# Side-chain swaps in a minibinder against an Allomuricauda DUF4174 domain

A strand tyrosine, set between an arginine and a proline, is the landmark of the site examined here on a DUF4174 domain-containing protein from Allomuricauda. Nearby loops and helices complete the surface, which was approached by a three-helix minibinder of 63 residues. All structures and binding effects described here were computed, and none was measured.

Target sequence: MKRFPVLMIFMFMLTSHAQEGMLKYRWKKRLVVLVSKDFNDSIPKVQLDLLDQEKERMKDRDMLVLRTSAKSEALGEFSISNNFEGVLLIGKDGGIKARYPFIVEPSKLFEIVDGMPMRKAEMRRKKGN

Starting binder sequence: SSEEEVIARLQELAAGMSPEEKAAMIAKMRSQYQEVMKMVEADGSDQAEELREGYEKVKAVFQ

Modelled complex:
């Protein structure tokens, strides 16, 4: 450690903690991130229920639902407003692929995923191609 | 789930609301739609027309 070793370690630990909340899924899962102030509100609940009804189609696409708030440190690297409430589709590369207010039909998310080159390659592997 | 299933679920929710609750829901939906539209337009994403069309359909349920 050269110049400010204690500060460098502290900053690394802070960014690693926030980054670790989503980094463990990098190259393994696509994320459907629901952002709300209150998941007991009717609209976020309808969104969650719709996604829950699609568990098998989500699993087939390596898609995982996560719930968070706009002020979460896990969203710190994305340029989202603190007032944002809705759905983020995040690819396996960690990039935001789409943004929606509540409510988005799950089939729309599947259409986006199915158009991705990585998904098409995955489909070939699953068929034994 | 299809668009029709989403609309049906929202219609059920709206049926249980007072006029005041519907007005509050529309105001919240407008604010959330506007926030997402700003991000999409800043990104240069091609989602803008899809979002506008979806918003109008959802708004109509609560009017």

Each candidate was made from, and compared with, the working design, meaning the best binder up to that point. All swaps were in the binder.

## 1. Q47W

The Q47W candidate was predicted to engage the target far less strongly than the starting design. In binder helix 3, Q47 had rested against target A98 and hydrogen-bonded to the backbone of target R99. With tryptophan, the complex could not be modelled reliably. A bulky indole probably could not reproduce the amide's close approach to the strand, and the swap was discarded.

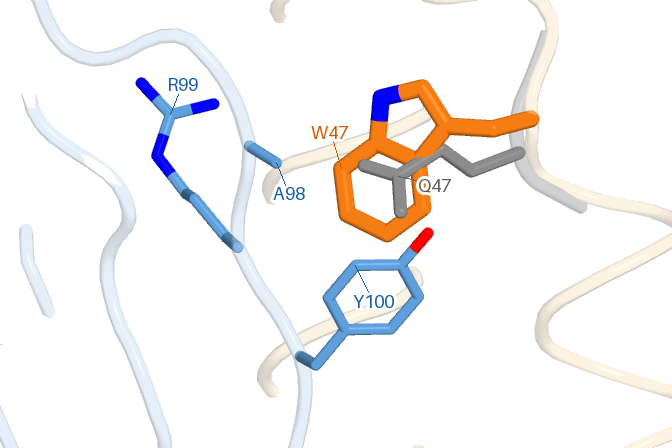
Q47W beside target A98, R99 and Y100, with the old side chain in gray, the new one in orange and target residues in blue. In every panel, a dashed line is a polar contact in that particular model; the text follows the consensus of the predictions, so the two can differ.

## 2. V36K

Evaluation of V36K predicted a much looser binder than the working design. V36, in helix 2, had nestled among target F84, R99, Y100 and P101. The lysine candidate had no dependable placement and was dropped. A long, positively charged side chain presumably suited neither the ring surfaces nor the neighbouring arginine.

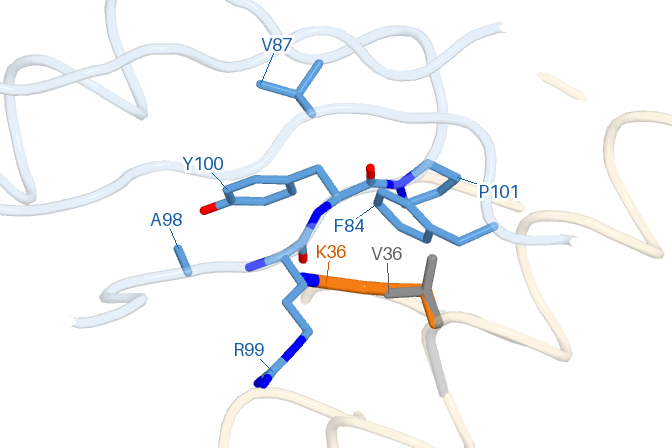
V36K, laid onto the earlier design's pose, with target F84, V87, A98, R99, Y100 and P101.

## 3. V6K/K28N

The predicted effect of V6K/K28N was much weaker binding. V6 in helix 1 had lain against target L50 and E105, while K28 in helix 2 had formed a salt bridge with target D41. The candidate's position on the target was uncertain, and it was set aside. Charging a nonpolar contact or removing an ion pair could each have been responsible.

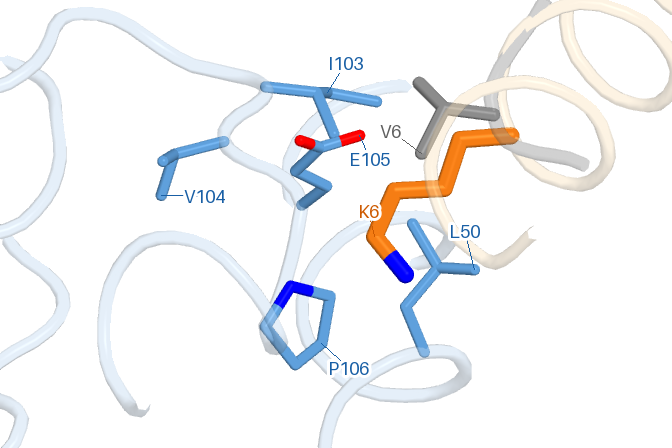
V6K, laid onto the earlier design's pose, with target L50, I103, V104, E105 and P106.

## 4. S1F/L51A

The S1F/L51A candidate was dropped, with far poorer predicted binding. The backbone of S1, at the binder's N-terminus, had hydrogen-bonded to target E54, and L51 in helix 3 had leaned on target Y100. No trustworthy arrangement emerged for the variant. Alanine plausibly left the tyrosine less well covered, although the new terminal phenylalanine may also have contributed.

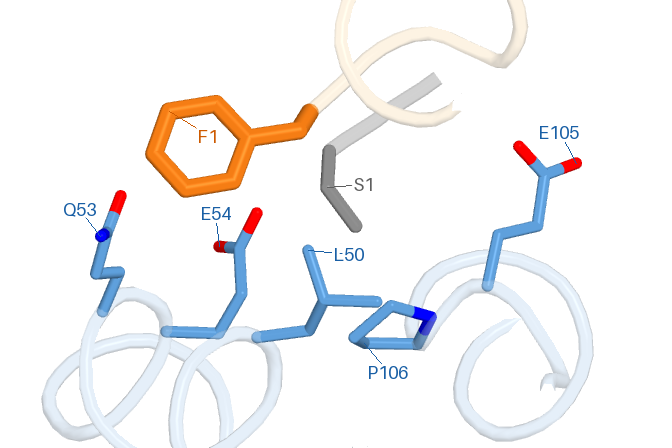
S1F with target L50, Q53, E54, E105 and P106.

## 5. R52K/Y55F

R52K/Y55F raised the predicted affinity and became the working design. Neither helix 3 position touched the target consistently, before or after the swaps. Elsewhere, binder L13 gained contact with target V46. These conservative swaps, which kept a positive charge and removed a ring hydroxyl, may have adjusted how the helices sat together. The contacts did not establish a cause or single out either swap.

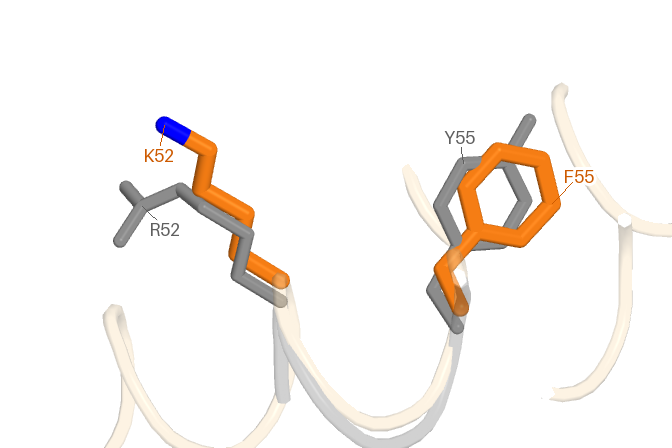
R52K/Y55F, with no target residue close enough to be drawn.

## 6. M39Q

The M39Q candidate was predicted to engage the target more strongly than the working design, and replaced it. In helix 2, methionine had lain against target F84 and R99. Glutamine gave up F84 but stayed alongside R99 and hydrogen-bonded to it. An amide oxygen is a good acceptor for arginine, which probably outweighed both the lost ring contact and a lost hydrogen bond between the binder's E3 backbone and target E105.

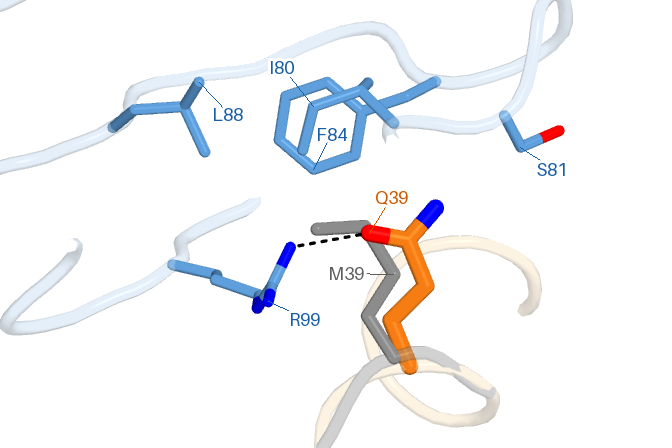
M39Q with target I80, S81, F84, L88 and R99.

## 7. E3M

On evaluation, E3M was expected to bind about as tightly as the working design. E3, early in helix 1, had sat near the like charge of target E105. Methionine instead rested against that glutamate, and binder S1 gained a backbone-to-backbone hydrogen bond with target S107. The repulsion had apparently cost little, perhaps because water screened it, and E3 was retained.

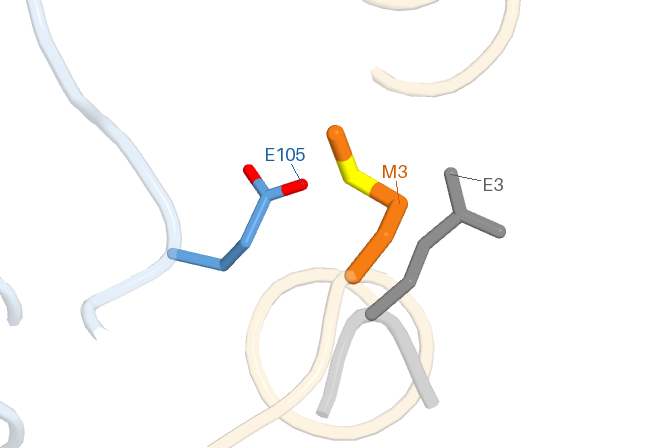
E3M with target E105.

## 8. E50A

The modelled consequence of E50A was a large loss of binding. E50 in helix 3 had lain against target Y100 and K108, hydrogen-bonding to the tyrosine and forming a salt bridge with the lysine. Alanine made no lasting contact, and binder Q47 also lost its hold on target A98 and the R99 backbone. The glutamate thus appeared to secure this stretch of helix, and it was kept.

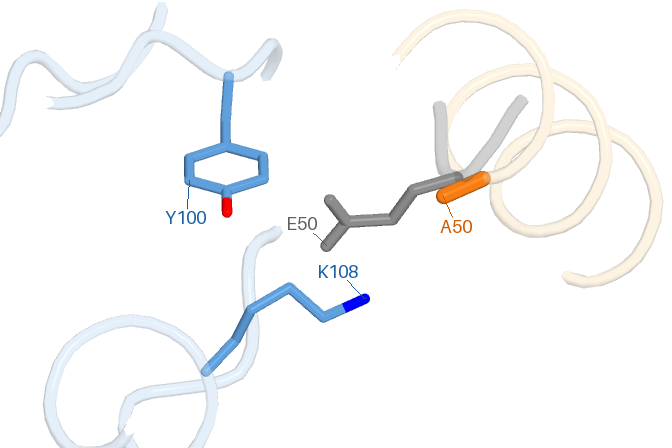
E50A with target Y100 and K108.

## 9. M29A

The M29A candidate was rejected, its computed binding being far worse. M29 in helix 2 had reached target I43, which alanine did not. Binder Q32 gained hydrogen bonds to the backbone of target N83 and E85, but binder V36 and L51 lost target Y100, and Q47 lost target A98. Such scattered changes suggested that methionine's bulk helped seat the whole binder.

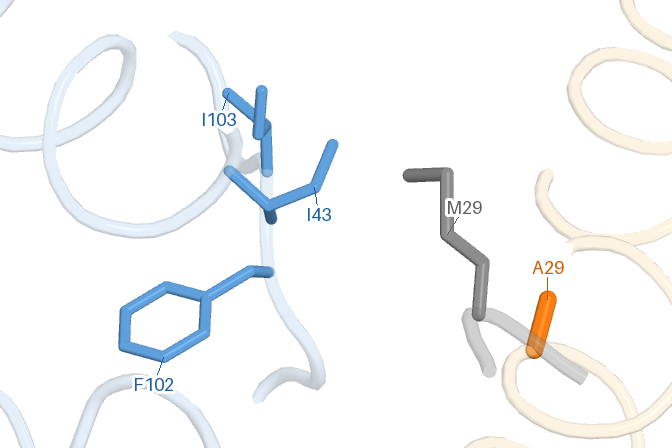
M29A with target I43, F102 and I103.

## 10. E35P

E35P lowered the predicted affinity and was not adopted. E35, within helix 2, had hydrogen-bonded to target S81 and touched N83 and F84, whereas proline kept only N83. Binder E50 lost its interactions with target Y100, and Q47 left target A98 while gaining a hydrogen bond to that tyrosine. Proline lacks the backbone NH that a helix needs, so local distortion was a plausible cause.

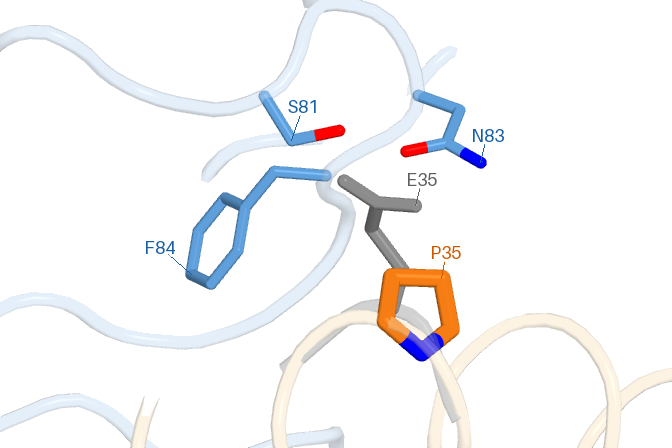
E35P with target S81, N83 and F84.

## 11. V36I

The V36I candidate was modelled as engaging the target far less strongly than the working design. Isoleucine touched the same target residues as valine: F84, R99, Y100 and P101. Contacts shifted elsewhere, with binder L10 reaching target I103, E35 leaving target N83, and hydrogen bonds rearranging at the binder's N-terminus. These changes did not account for so large a loss. Together with V36K, the result suggested little room for anything larger than valine, which stayed.

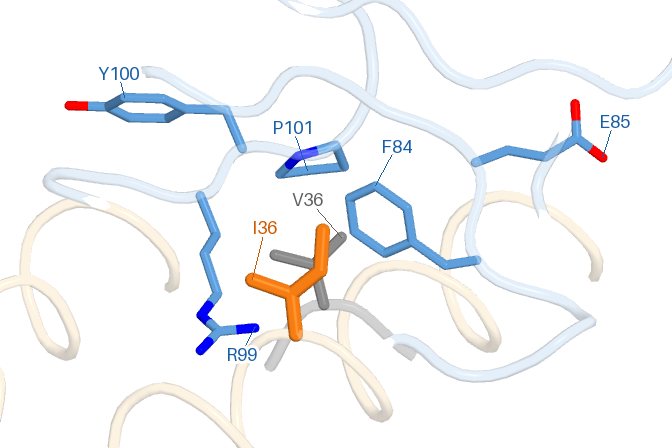
V36I with target F84, E85, R99, Y100 and P101.

## 12. L13F

Assessment of L13F predicted a looser binder than the working design. Both leucine and phenylalanine met target S42 and V46 from helix 1. However, binder V6 moved from target I103 to L50, E5 lost target L50, and E50 no longer lay against target K108. The larger ring may have nudged helix 1 out of place, and leucine was retained.

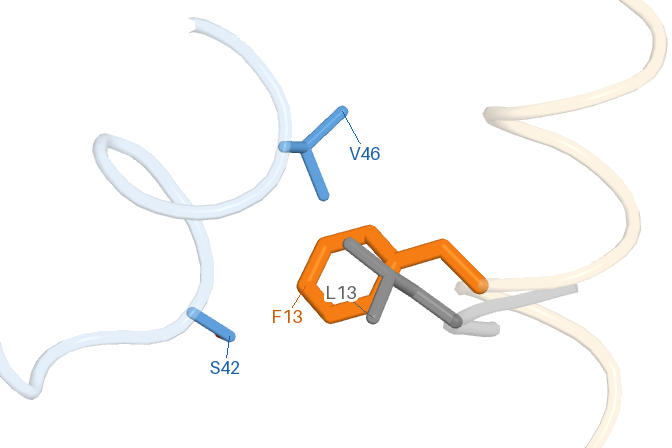
L13F with target S42 and V46.

## 13. M25F

The computed effect of M25F was weaker binding. In helix 2, phenylalanine preserved methionine's contact with target I43. Binder V6 and E5 shifted as they had with L13F, and L13 lost target S42. A rigid ring was probably harder to accommodate than a flexible chain beside this target helix, and the swap was not kept.

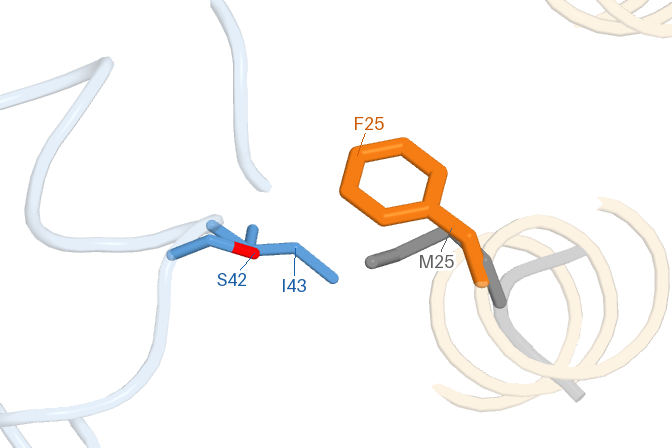
M25F with target S42 and I43.

## 14. Q32K/D43N

The Q32K/D43N candidate was discarded, with much worse predicted binding. In helix 2, Q32 had rested against target E85, and D43 had formed a salt bridge with target R99. Although lysine might seem a natural partner for E85, the variant could not be positioned with any certainty. Asparagine also removed the charge facing R99, so the two effects could not be separated.

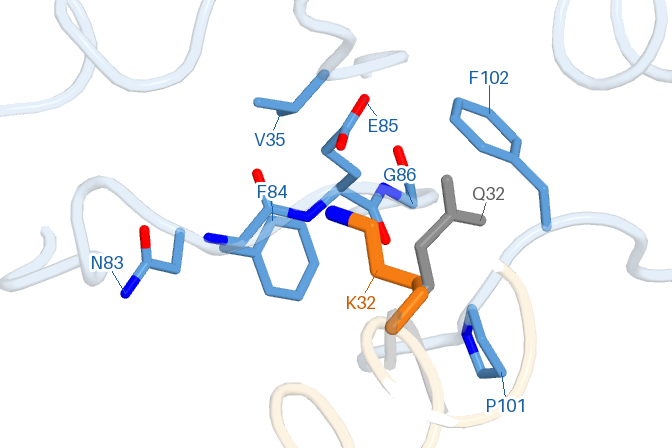
Q32K, laid onto the earlier design's pose, with target V35, N83, F84, E85, G86, P101 and F102.

## 15. E3K/D43K

E3K/D43K left the predicted affinity about unchanged, and the working design stood. K3 lay against target E105, removing the like-charge pairing there. K43 touched target R99 but replaced a salt bridge with a like-charge pairing, and binder Q47 lost target A98. The swaps may have offset each other, or both charges may have mattered little. The D43 salt bridge was dispensable in this setting, which cast suspicion on Q32K in the previous candidate without isolating it.

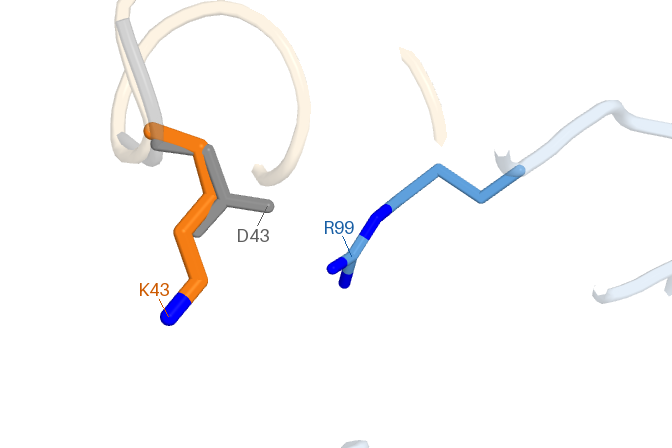
D43K with target R99.

## 16. E35T

The E35T candidate was predicted to engage the target about as strongly as the working design, and was not carried forward. Threonine only grazed target S81, N83 and F84, losing the glutamate's hydrogen bond to S81. These helix 2 contacts therefore seemed to contribute little, supporting a backbone explanation for the E35P result.

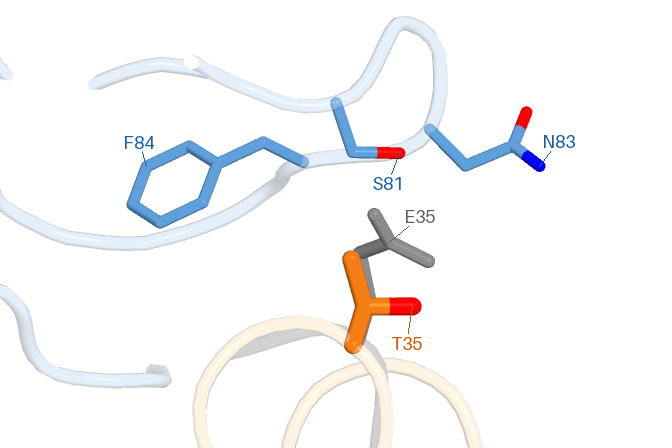
E35T with target S81, N83 and F84.

## 17. V58Q

Evaluation of V58Q predicted a tighter binder, which became the working design. Valine, late in helix 3, had made no persistent contact. Glutamine reached target F102 and hydrogen-bonded to the backbone of target I103, probably benefiting from both its length and its amide. Binder L10 also met target I103, Q32 bonded to the target N83 backbone, and K28 switched its salt bridge from target D41 to E85. The contact of binder M29 with target I43 and the hydrogen bond from E35 to target S81 were lost.

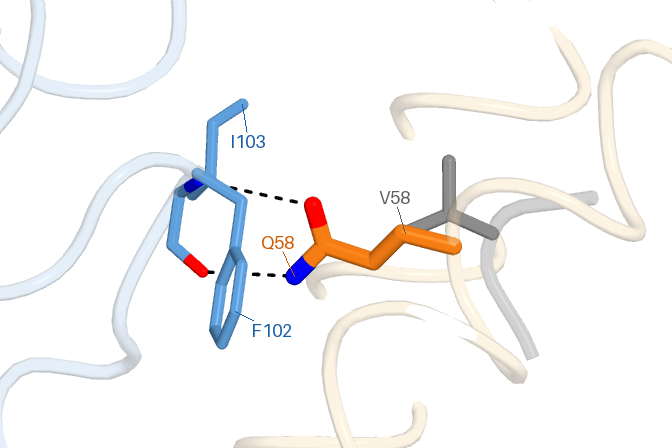
V58Q with target F102 and I103.

## 18. Q58I

The predicted effect of Q58I was weaker binding. Isoleucine only brushed target F102 and I103 and could not supply the hydrogen bond. Binder K28 returned from target E85 to D41, and both K28 and M29 touched target I43, while R9 lost target V46 and L10 lost target I103. Like valine, this branched nonpolar residue seemed a poorer match for an exposed backbone, so glutamine remained.

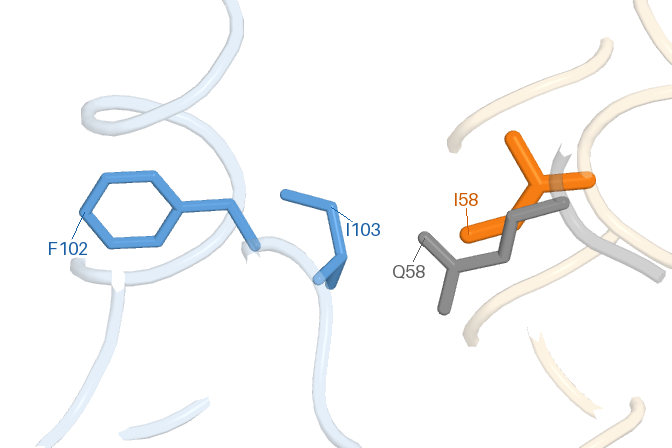
Q58I with target F102 and I103.

## The resulting design

The best design combined M39Q, R52K, Y55F and V58Q. It was predicted to bind far better than the starting design, with a confidently modelled interface. In that model, binder Q39 also hydrogen-bonded to the backbone of target S79, and binder L51, F55 and Q58 gathered around target F102.

Final binder sequence: SSEEEVIARLQELAAGMSPEEKAAMIAKMRSQYQEVMKQVEADGSDQAEELKEGFEKQKAVFQ

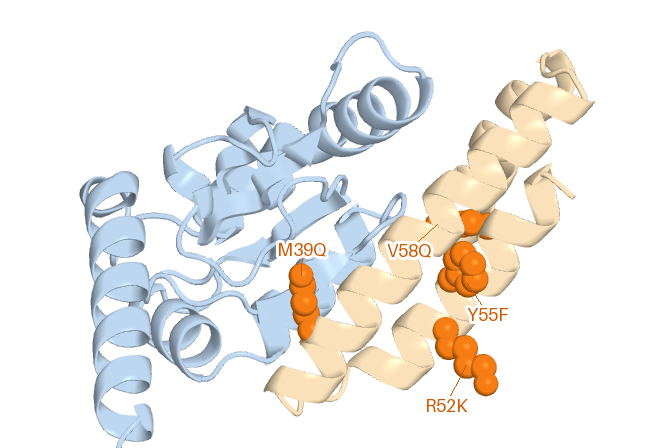
The whole final complex, with the target in pale blue, the binder in pale orange and side chains that differ from the start as orange spheres.

## What the target favored

The predictions favored a close fit along target A98 to I103. This meant valine at binder position 36, glutamate at 50 to engage target Y100 and K108, and glutamines at 39, 47 and 58 to hydrogen-bond with the target's R99 side chain, R99 backbone and I103 backbone, respectively. Around the target helix bearing S42 to V46, they favored leucine at binder position 13 and methionine at 25. Methionine was also preferred to alanine at 29, possibly for structural support.

The evidence for binder V6, K28, Q32, L51, K52 and F55 came only from paired swaps, so their individual contributions remained uncertain. Binder positions 3 and 35 tolerated some change, as did 43 when swapped together with 3.

The predictions argued against larger side chains at binder position 36, aromatic rings at 13, 25 or 47, alanine at 29 or 50, branched nonpolar residues at 58, and proline at 35 within helix 2.